The target, a retrotransposon gag domain-containing protein from Atheliaceae, or possibly one domain of it: MASAYWAAFAPAFIRDSQAGFAAEFARLAAQKRWNPRSKAWRRERIRCYSQEFEALYGASDKLEGWVLLCAEVGAKEIPASKTQAKKILNRTWVNLVDLMECRATANPVFTHRSRNALRDYTIEEDKIFPKKAAKNNGFLSVLLIHVFSS

The starting design, an 81-residue minibinder: PRPGSGGSGRARRRRERRRWLRNEALPARRQIEFIERVLRRLRERQAERGDPILAELIAAFSALLEKEEAALAEYRRELAA

The two are predicted to dock like this:
């Protein structure tokens, strides 16, 4: 399924599907003059990732998307339910931003050794994604790491 | 601009449309390849141990694959026109 997010900005902006996902969003944001960390920038980034996940994995209330996502992160198990899929993903330490970049290039995503390793990496590389994204996409709710836990 | 620049605008829109179509075709092809890998795993598991859930997933992914293949074929038909 093709993402509708990018089509809304055509023809003034046309995403290069061979370019990195984050770089293309940054290029769009620069063209639209969305200041990084502004309300507009944060809102559009959430919308972009949410629509892309829906295009790739379908609706998060269907088991199919969860099976695809588990396969994407390298899980060997085939979940029989959304609950089982969430358990698999909660033990698979993958950064959301990296997942999107690797998906765009069809490369395997790096899996971190632990939750703490993933958290430290996410902060150090500034690949934090807002928890608010979970409101609109069930896949994001499982993939988002809470960097301010404890 | 002169009346002739209306034809230039049409050519520009056609080039932009074609670029957009090419940028949609690559992700669709990658999605097809990915779904095919998942289907292969599901069918192998179903052959080892039959399961109604696996049968439902195979049917759902086969339908999704058909949809993605139709979309890719449409992008390619429009690009060829």
């Amino acid at each position: 399924m093709a993402s509708a997010y990018w089509a809304a900005f055509a023809p003034a902006f046309i995403r290069d599907s061979q370019a990195g996902f984050a770089a293309e969003f940054a290029r769009l944001a620069a063209q639209k003059r969305w200041n990084p960390r502004s309300k507009a920038w944060r809102r559009e980034r959430i919308r972009c990732y949410s629509q892309e996940f829906e295009a790739l994995y379908g609706a998060s209330d269907k088991l199919e998307g969860w099976v695809l996502l588990c396969a994407e992160v390298g899980a060997k198990e085939i979940p029989a339910s959304k609950t089982q899929a969430k358990k698999i993903l909660n033990r698979t330490w993958v950064n959301l931003v990296d997942l999107m970049e690797c998906r765009a290039t069809a490369n395997p995503v790096f899996t971190h050794r632990s939750r703490n390793a993933l958290r430290d990496y996410t902060i150090e590389e500034d690949k934090i994604f807002p928890k608010k994204a979970a409101k609109n996409n069930g896949f994001l709710s499982v993939l988002l790491i809470h960097v301010f836990s404890s | 601009p002169r009346p002739g620049s209306g034809g230039s605008g049409r050519a520009r829109r056609r080039r932009e449309r074609r670029r957009w179509l090419r940028n949609e075709a690559l992700p669709a092809r990658r999605q097809i390849e990915f779904i095919e890998r998942v289907l292969r795993r599901l069918r192998e598991r179903q052959a080892e141990r039959g399961d109604p859930i696996l049968a439902e997933l195979i049917a759902a992914f086969s339908a999704l694959l058909e949809k993605e293949e139709a979309a890719l074929a449409e992008y390619r038909r429009e690009l060829a026109a």

The site centers on a target helix carrying Leu63, Glu64, Val67, Leu68 and Ala71, followed by a loop around Ile78. The binder's first helix also reaches the target's Pro11–Ser17 loop and Arg103, while its second lies against target Glu64 and Val67. All structures and effects on binding described here come from computation, not experiment.

The first mutant combines P27Y and F61Y. Binder Pro27 rests on target Ser17, and Phe61 on target Glu64, Val67 and Leu68. In simulations, this variant binds far less favorably than the starting design, which remains the running best. No reliable pose emerges. A hydroxyl may be unwelcome beside the nonpolar target residues, though either substitution could be responsible.

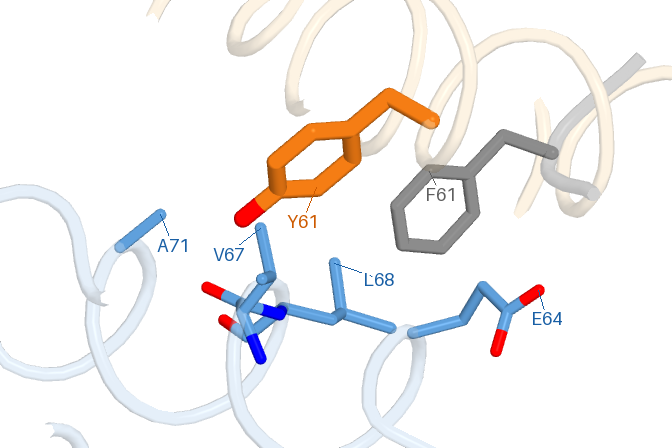
F61Y near target Glu64, Val67 and Leu68, with the old side chain gray, the new one orange and target residues blue. Here and below, any dashes link polar atoms that lie close in one sampled model; only those that persist from model to model count as bonds in the text.

R30Q replaces an arginine hydrogen-bonded to the backbone of target Ala104, and I35M an isoleucine that grazes target Leu68. The pair renders the binder much less potent in the prediction. Its placement is uncertain, perhaps because glutamine lacks arginine's reach.

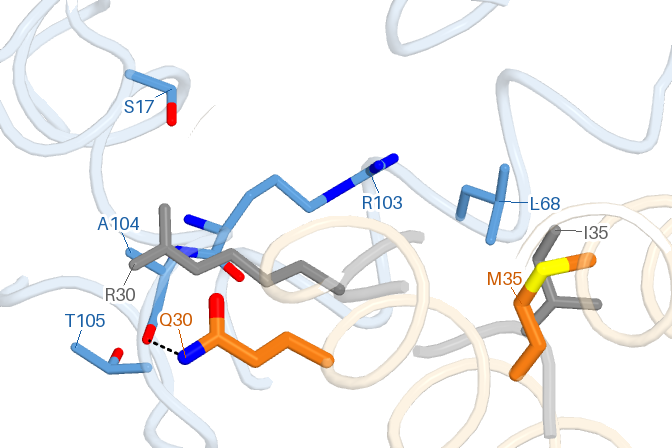
R30Q and I35M with target Ser17, Leu68, Arg103 and Ala104.

L26M, F34I and R45L alter side chains lying against target Ser17, the Leu68–Ala71–Glu72 patch and Ile78, respectively. Introduced into the binder, they give a severely compromised predicted affinity. The complex cannot be modelled with confidence, so contacts offer no explanation.

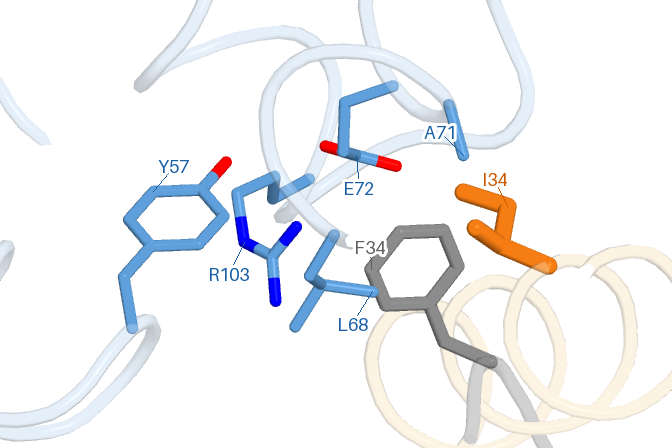
F34I beside target Leu68, Ala71 and Glu72.

R30M, I35V and R45I revisit the binder positions facing target Ala104, Leu68 and Ile78. Here the substitutions sharply lower computed binding, leaving no dependable pose. Methionine cannot donate arginine's hydrogen bond, one plausible cost.

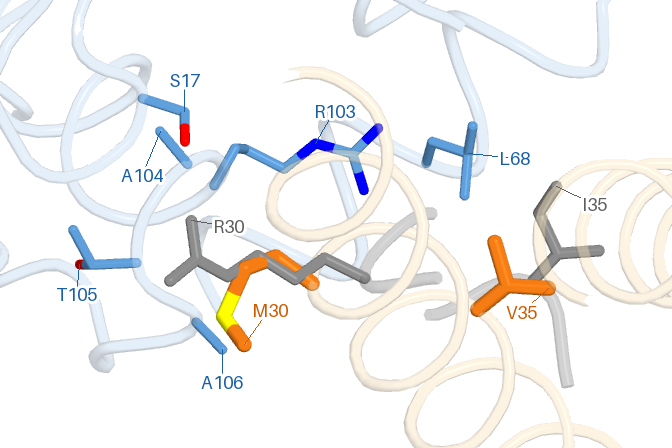
R30M and I35V with target Ser17, Leu68, Arg103 and Ala104.

Next come E16L, E24K and A60K. Binder Glu16 leans on target Pro11, Glu24 brushes target Ala2, and Ala60 sits against target Glu64. Per the model, the trio probably lowers affinity. Lys24 settles onto target Ala2, but Leu16 finds no lasting partner, Lys60 only skims target Glu64, and binder Arg19 leaves target Ile14. A nearby opposite charge apparently does not guarantee a salt bridge.

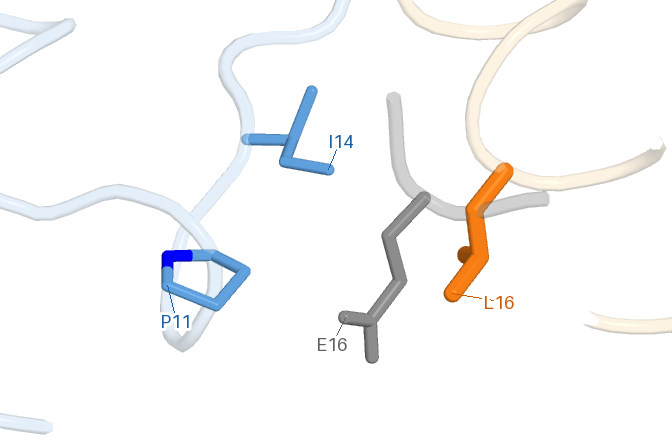
E16L near target Pro11 and Ile14.

F34L shrinks the side chain covering target Leu68, Ala71 and Glu72. It comes with R41Q, replacing an arginine bonded to the backbone of target Ala75 and Lys76, and K67E, at the fringe near target Met1. Together they are expected to impair binding greatly. No trustworthy pose is available to assign the blame.

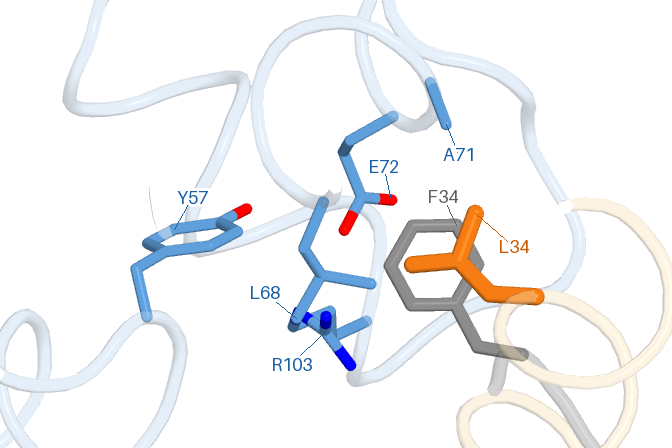
F34L beside target Leu68, Ala71 and Glu72.

N23D changes an asparagine hydrogen-bonded to target Ser17, and L57I a leucine nestled against target Leu63, Glu64 and Val67. In simulations, the variant binds much less favorably than the running best and has no clear placement. Aspartate lacks asparagine's amide donor and isoleucine branches closer to the backbone; either difference could matter.

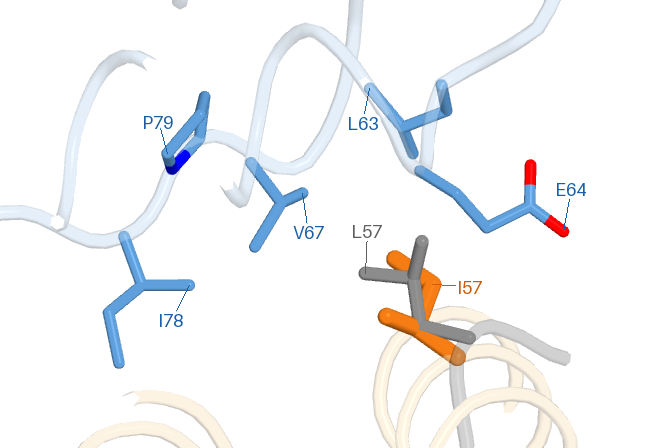
L57I among target Leu63, Glu64 and Val67.

F34Y and A60Y put tyrosines at binder positions touching target Leu68 and Glu64, respectively, while E68D shortens a glutamate bonded to the backbone of target Met1. These render the binder far less potent, as modelled. Crowding is possible, but the pose is too uncertain to show it.

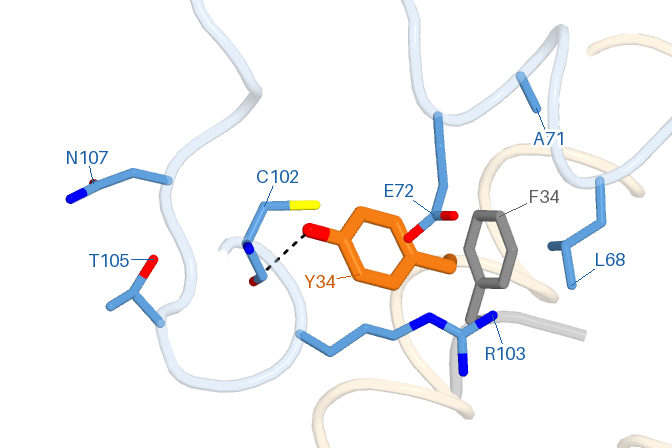
F34Y near target Leu68, Ala71, Glu72 and Arg103.

R41M and R45Q replace the arginines that meet the backbone of target Ala75 and Lys76 and the side of target Ile78. Introduced together, they give an improved predicted affinity, and this mutant becomes the running best. Met41 lies against target Ile78, while Gln45 contacts target Glu77 and Ile78 and hydrogen-bonds to the latter's backbone. Binder Glu68 loses its bond to target Met1. The loop seems to suit a nonpolar chain over its isoleucine and a neutral amide at its backbone.

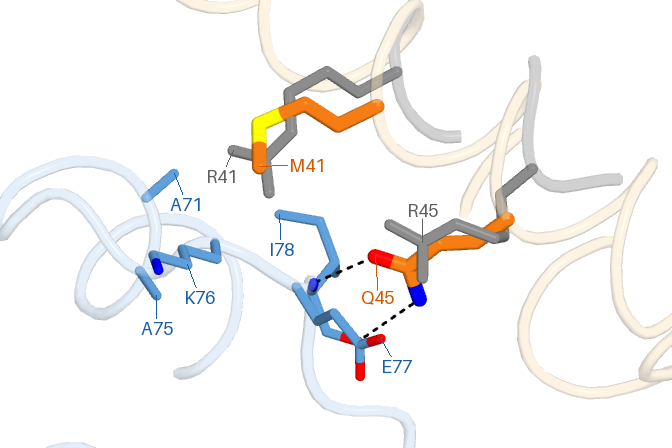
R41M and R45Q along target Ala75, Lys76, Glu77 and Ile78.

On this background come N23Q, Q45E and A60G. Binder Asn23 now bonds to target Arg15 and Ser17, Gln45 holds target Ile78, and Ala60 touches target Glu64. Here the substitutions lower predicted binding. Gln23 retains just a backbone bond to target Ser17, and Glu45 and Gly60 lose steady contact. Asparagine's length probably fits its loop better, and target Glu77 may repel Glu45.

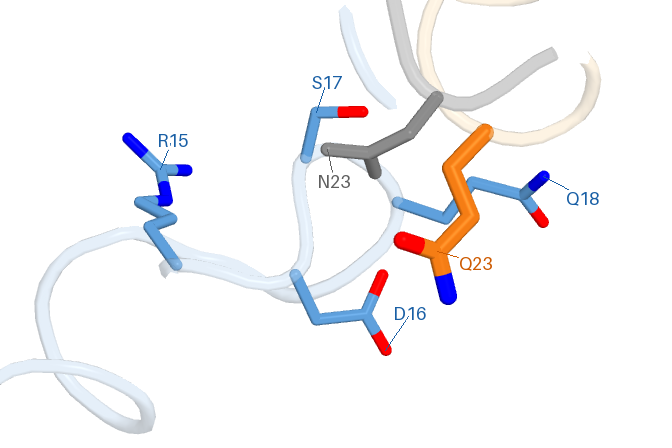
N23Q beside target Arg15, Asp16, Ser17 and Gln18.

Q31M removes an amide bonded to target Arg103, while L42F and I53V resize side chains touching target Ile78 and Ala80. Per the model, they probably lower affinity greatly. No convincing pose results; the loss of the amide is one candidate cause.

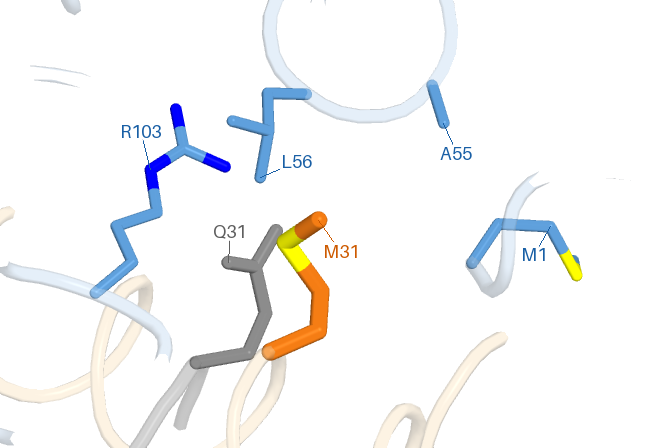
Q31M near target Met1, Leu56 and Arg103.

V38A trims a valine in light contact with target Val67, Ala71 and Ile78. With it come A60E, facing target Glu64, and F61M, replacing the ring on target Glu64, Val67 and Leu68. The combination is expected to impair binding severely. Glu60 puts a like charge beside target Glu64, Met61 misses target Val67, and Ala38 makes only glancing contact. Repulsion and thinner packing probably both contribute.

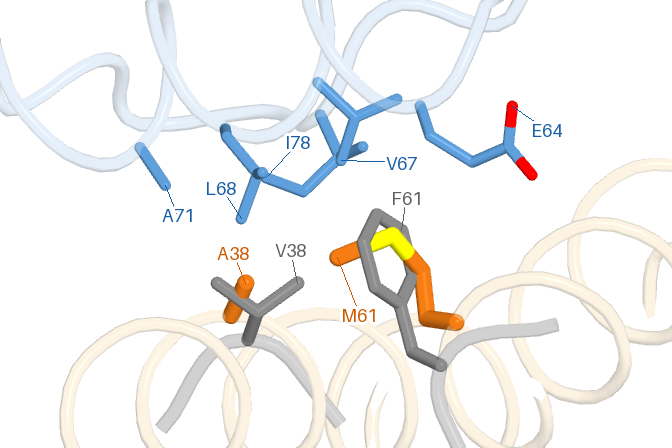
F61M and V38A with target Glu64, Val67, Leu68 and Ala71.

V38L now accompanies F61M, changing the same two side chains around target Val67. In simulations, this variant binds far less favorably than the running best. Leu38 reaches target Val67, but Met61 again does not, and binder Gln45 loses its bond to target Ile78. The shared loss suggests that the ring at 61 matters, although F61M is never tested alone.

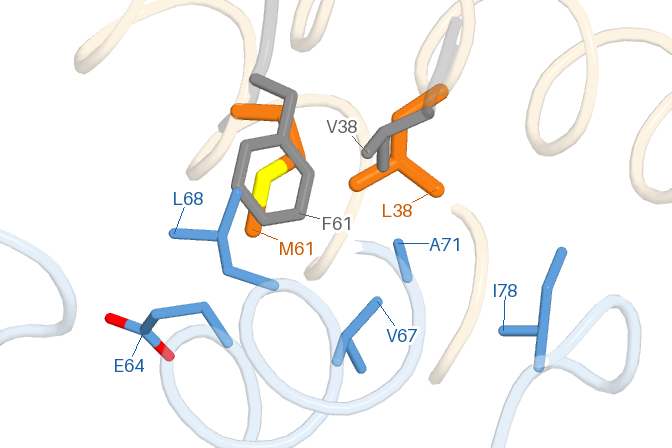
F61M and V38L with target Glu64, Val67, Leu68 and Ile78.

Q31H, L42I and L57Y alter the binder's partners for target Arg103, Ile78 and the Leu63–Val67 patch. They render the binder less potent by prediction. His31 and Ile42 keep their partners, and Tyr57 adds a bond to the backbone of target Pro79, but binder Asn23 loses its bond to target Arg15. These contacts do not clearly explain the decline.

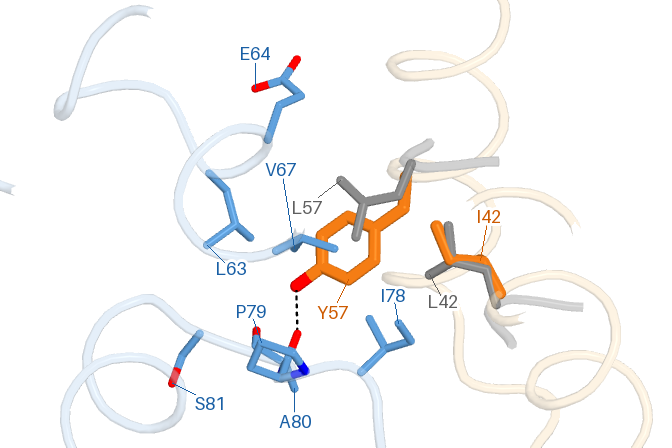
L57Y and L42I among target Leu63, Val67, Ile78 and Pro79.

M41A cuts back the side chain on target Ile78, while L57M and F61Y change the pair around target Val67. Introduced into the binder, they give a badly compromised computed affinity and no credible pose. Reduced cover for target Ile78 and a hydroxyl at 61 are both suspects.

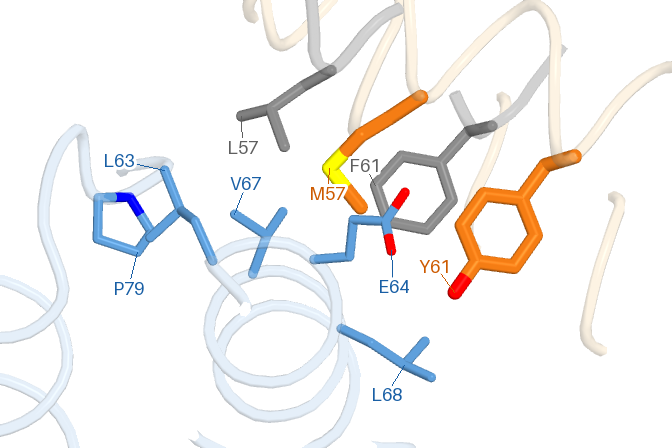
L57M and F61Y with target Leu63, Glu64, Val67 and Leu68.

F34L returns with D51S and L64M. Binder Phe34 currently touches target Leu68, Ala71, Glu72 and Arg103, Asp51 grazes target Ala80, and Leu64 has no steady partner. Here the substitutions raise predicted binding, and all are carried forward. Leu34 keeps the same partners except Arg103, Met64 reaches target Glu64, and Ser51 makes no lasting contact. Binder Val38 also closes onto target Val67, and Gln31 regains a bond to the backbone of target Leu56, suggesting a snugger fit. The earlier setback with F34L may therefore reflect its companions or its background.

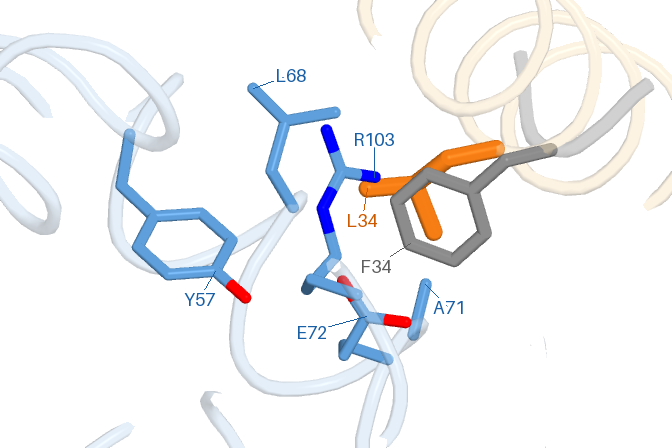
F34L with target Leu68, Ala71, Glu72 and Arg103.

R19L replaces an arginine now forming a salt bridge with target Asp16. L26I and P27D change residues resting on target Ser17, with Leu26 also touching target Gln18. Per the model, the three probably boost affinity, making a new running best. Leu19 lies on target Ile14, Ile26 keeps both partners, and Asp27 hydrogen-bonds to target Ser17. Binder Glu16 also gains contact with target Pro11 and Ile14. Better matching of the loop's nonpolar and polar parts may outweigh the lost salt bridge, and removing proline may steady the helix.

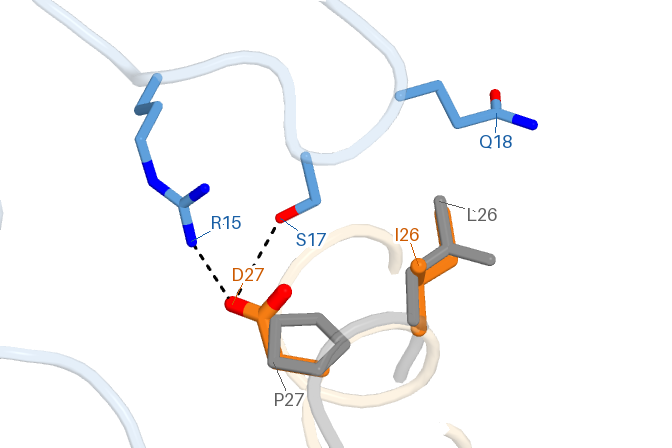
L26I and P27D beside target Arg15, Ser17 and Gln18.

Q31E and L42E place acids where the binder bonds to target Leu56 and Arg103 and covers target Ile78, while E68A trims a marginal contact with target Met1. They are predicted to impair binding greatly. The binder shifts, none of the new residues holds a steady contact, and binder Asn23 and Arg30 lose hydrogen bonds. Glutamate probably suits the nonpolar Ile78 poorly, and it cannot donate a bond to a backbone carbonyl as glutamine can.

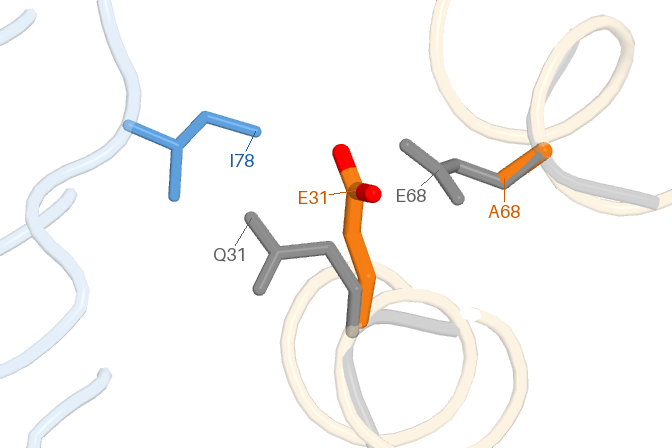
Q31E and E68A, with the previous binder overlaid on the mutant's pose and target Ile78 drawn.

The best design overall carries R19L, L26I, P27D, F34L, R41M, R45Q, D51S and L64M. It is predicted to bind far better than the start, with a confidently modelled interface.

Its sequence: PRPGSGGSGRARRRRERRLWLRNEAIDARRQIELIERVLRMLREQQAERGSPILAELIAAFSAMLEKEEAALAEYRRELAA

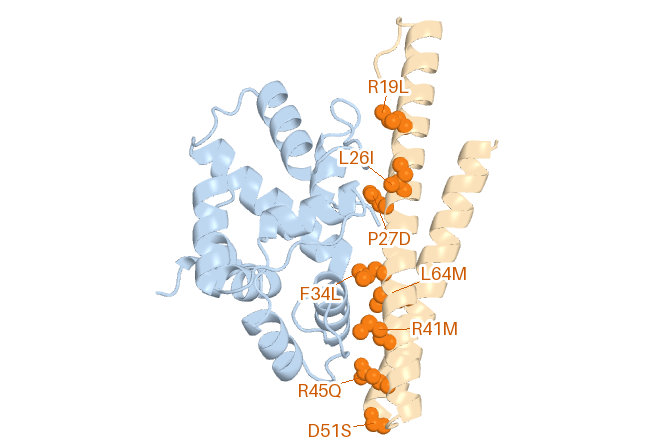
The final complex, with the target pale blue, the binder pale orange and side chains that differ from the start as orange spheres.

The predictions favor a nonpolar center: binder Leu34, Val38, Leu57 and Phe61 along the target helix around Val67 and Leu68, with Met41 and Leu42 over target Ile78. Around it they favor well-placed hydrogen bonds, from binder Gln45 to the backbone of target Ile78, Asn23 and Asp27 to target Ser17, and Arg30 and Gln31 to the region of target Arg103. Leucine at 19 suits target Ile14, while alanine at 60 and methionine at 64 fit against target Glu64. Mutants fare worse in the model when they put acids at binder positions 31, 42, 45 or 60, or replace Asn23, Arg30 or Phe61. Because every substitution comes with others, these preferences remain inferences from combinations.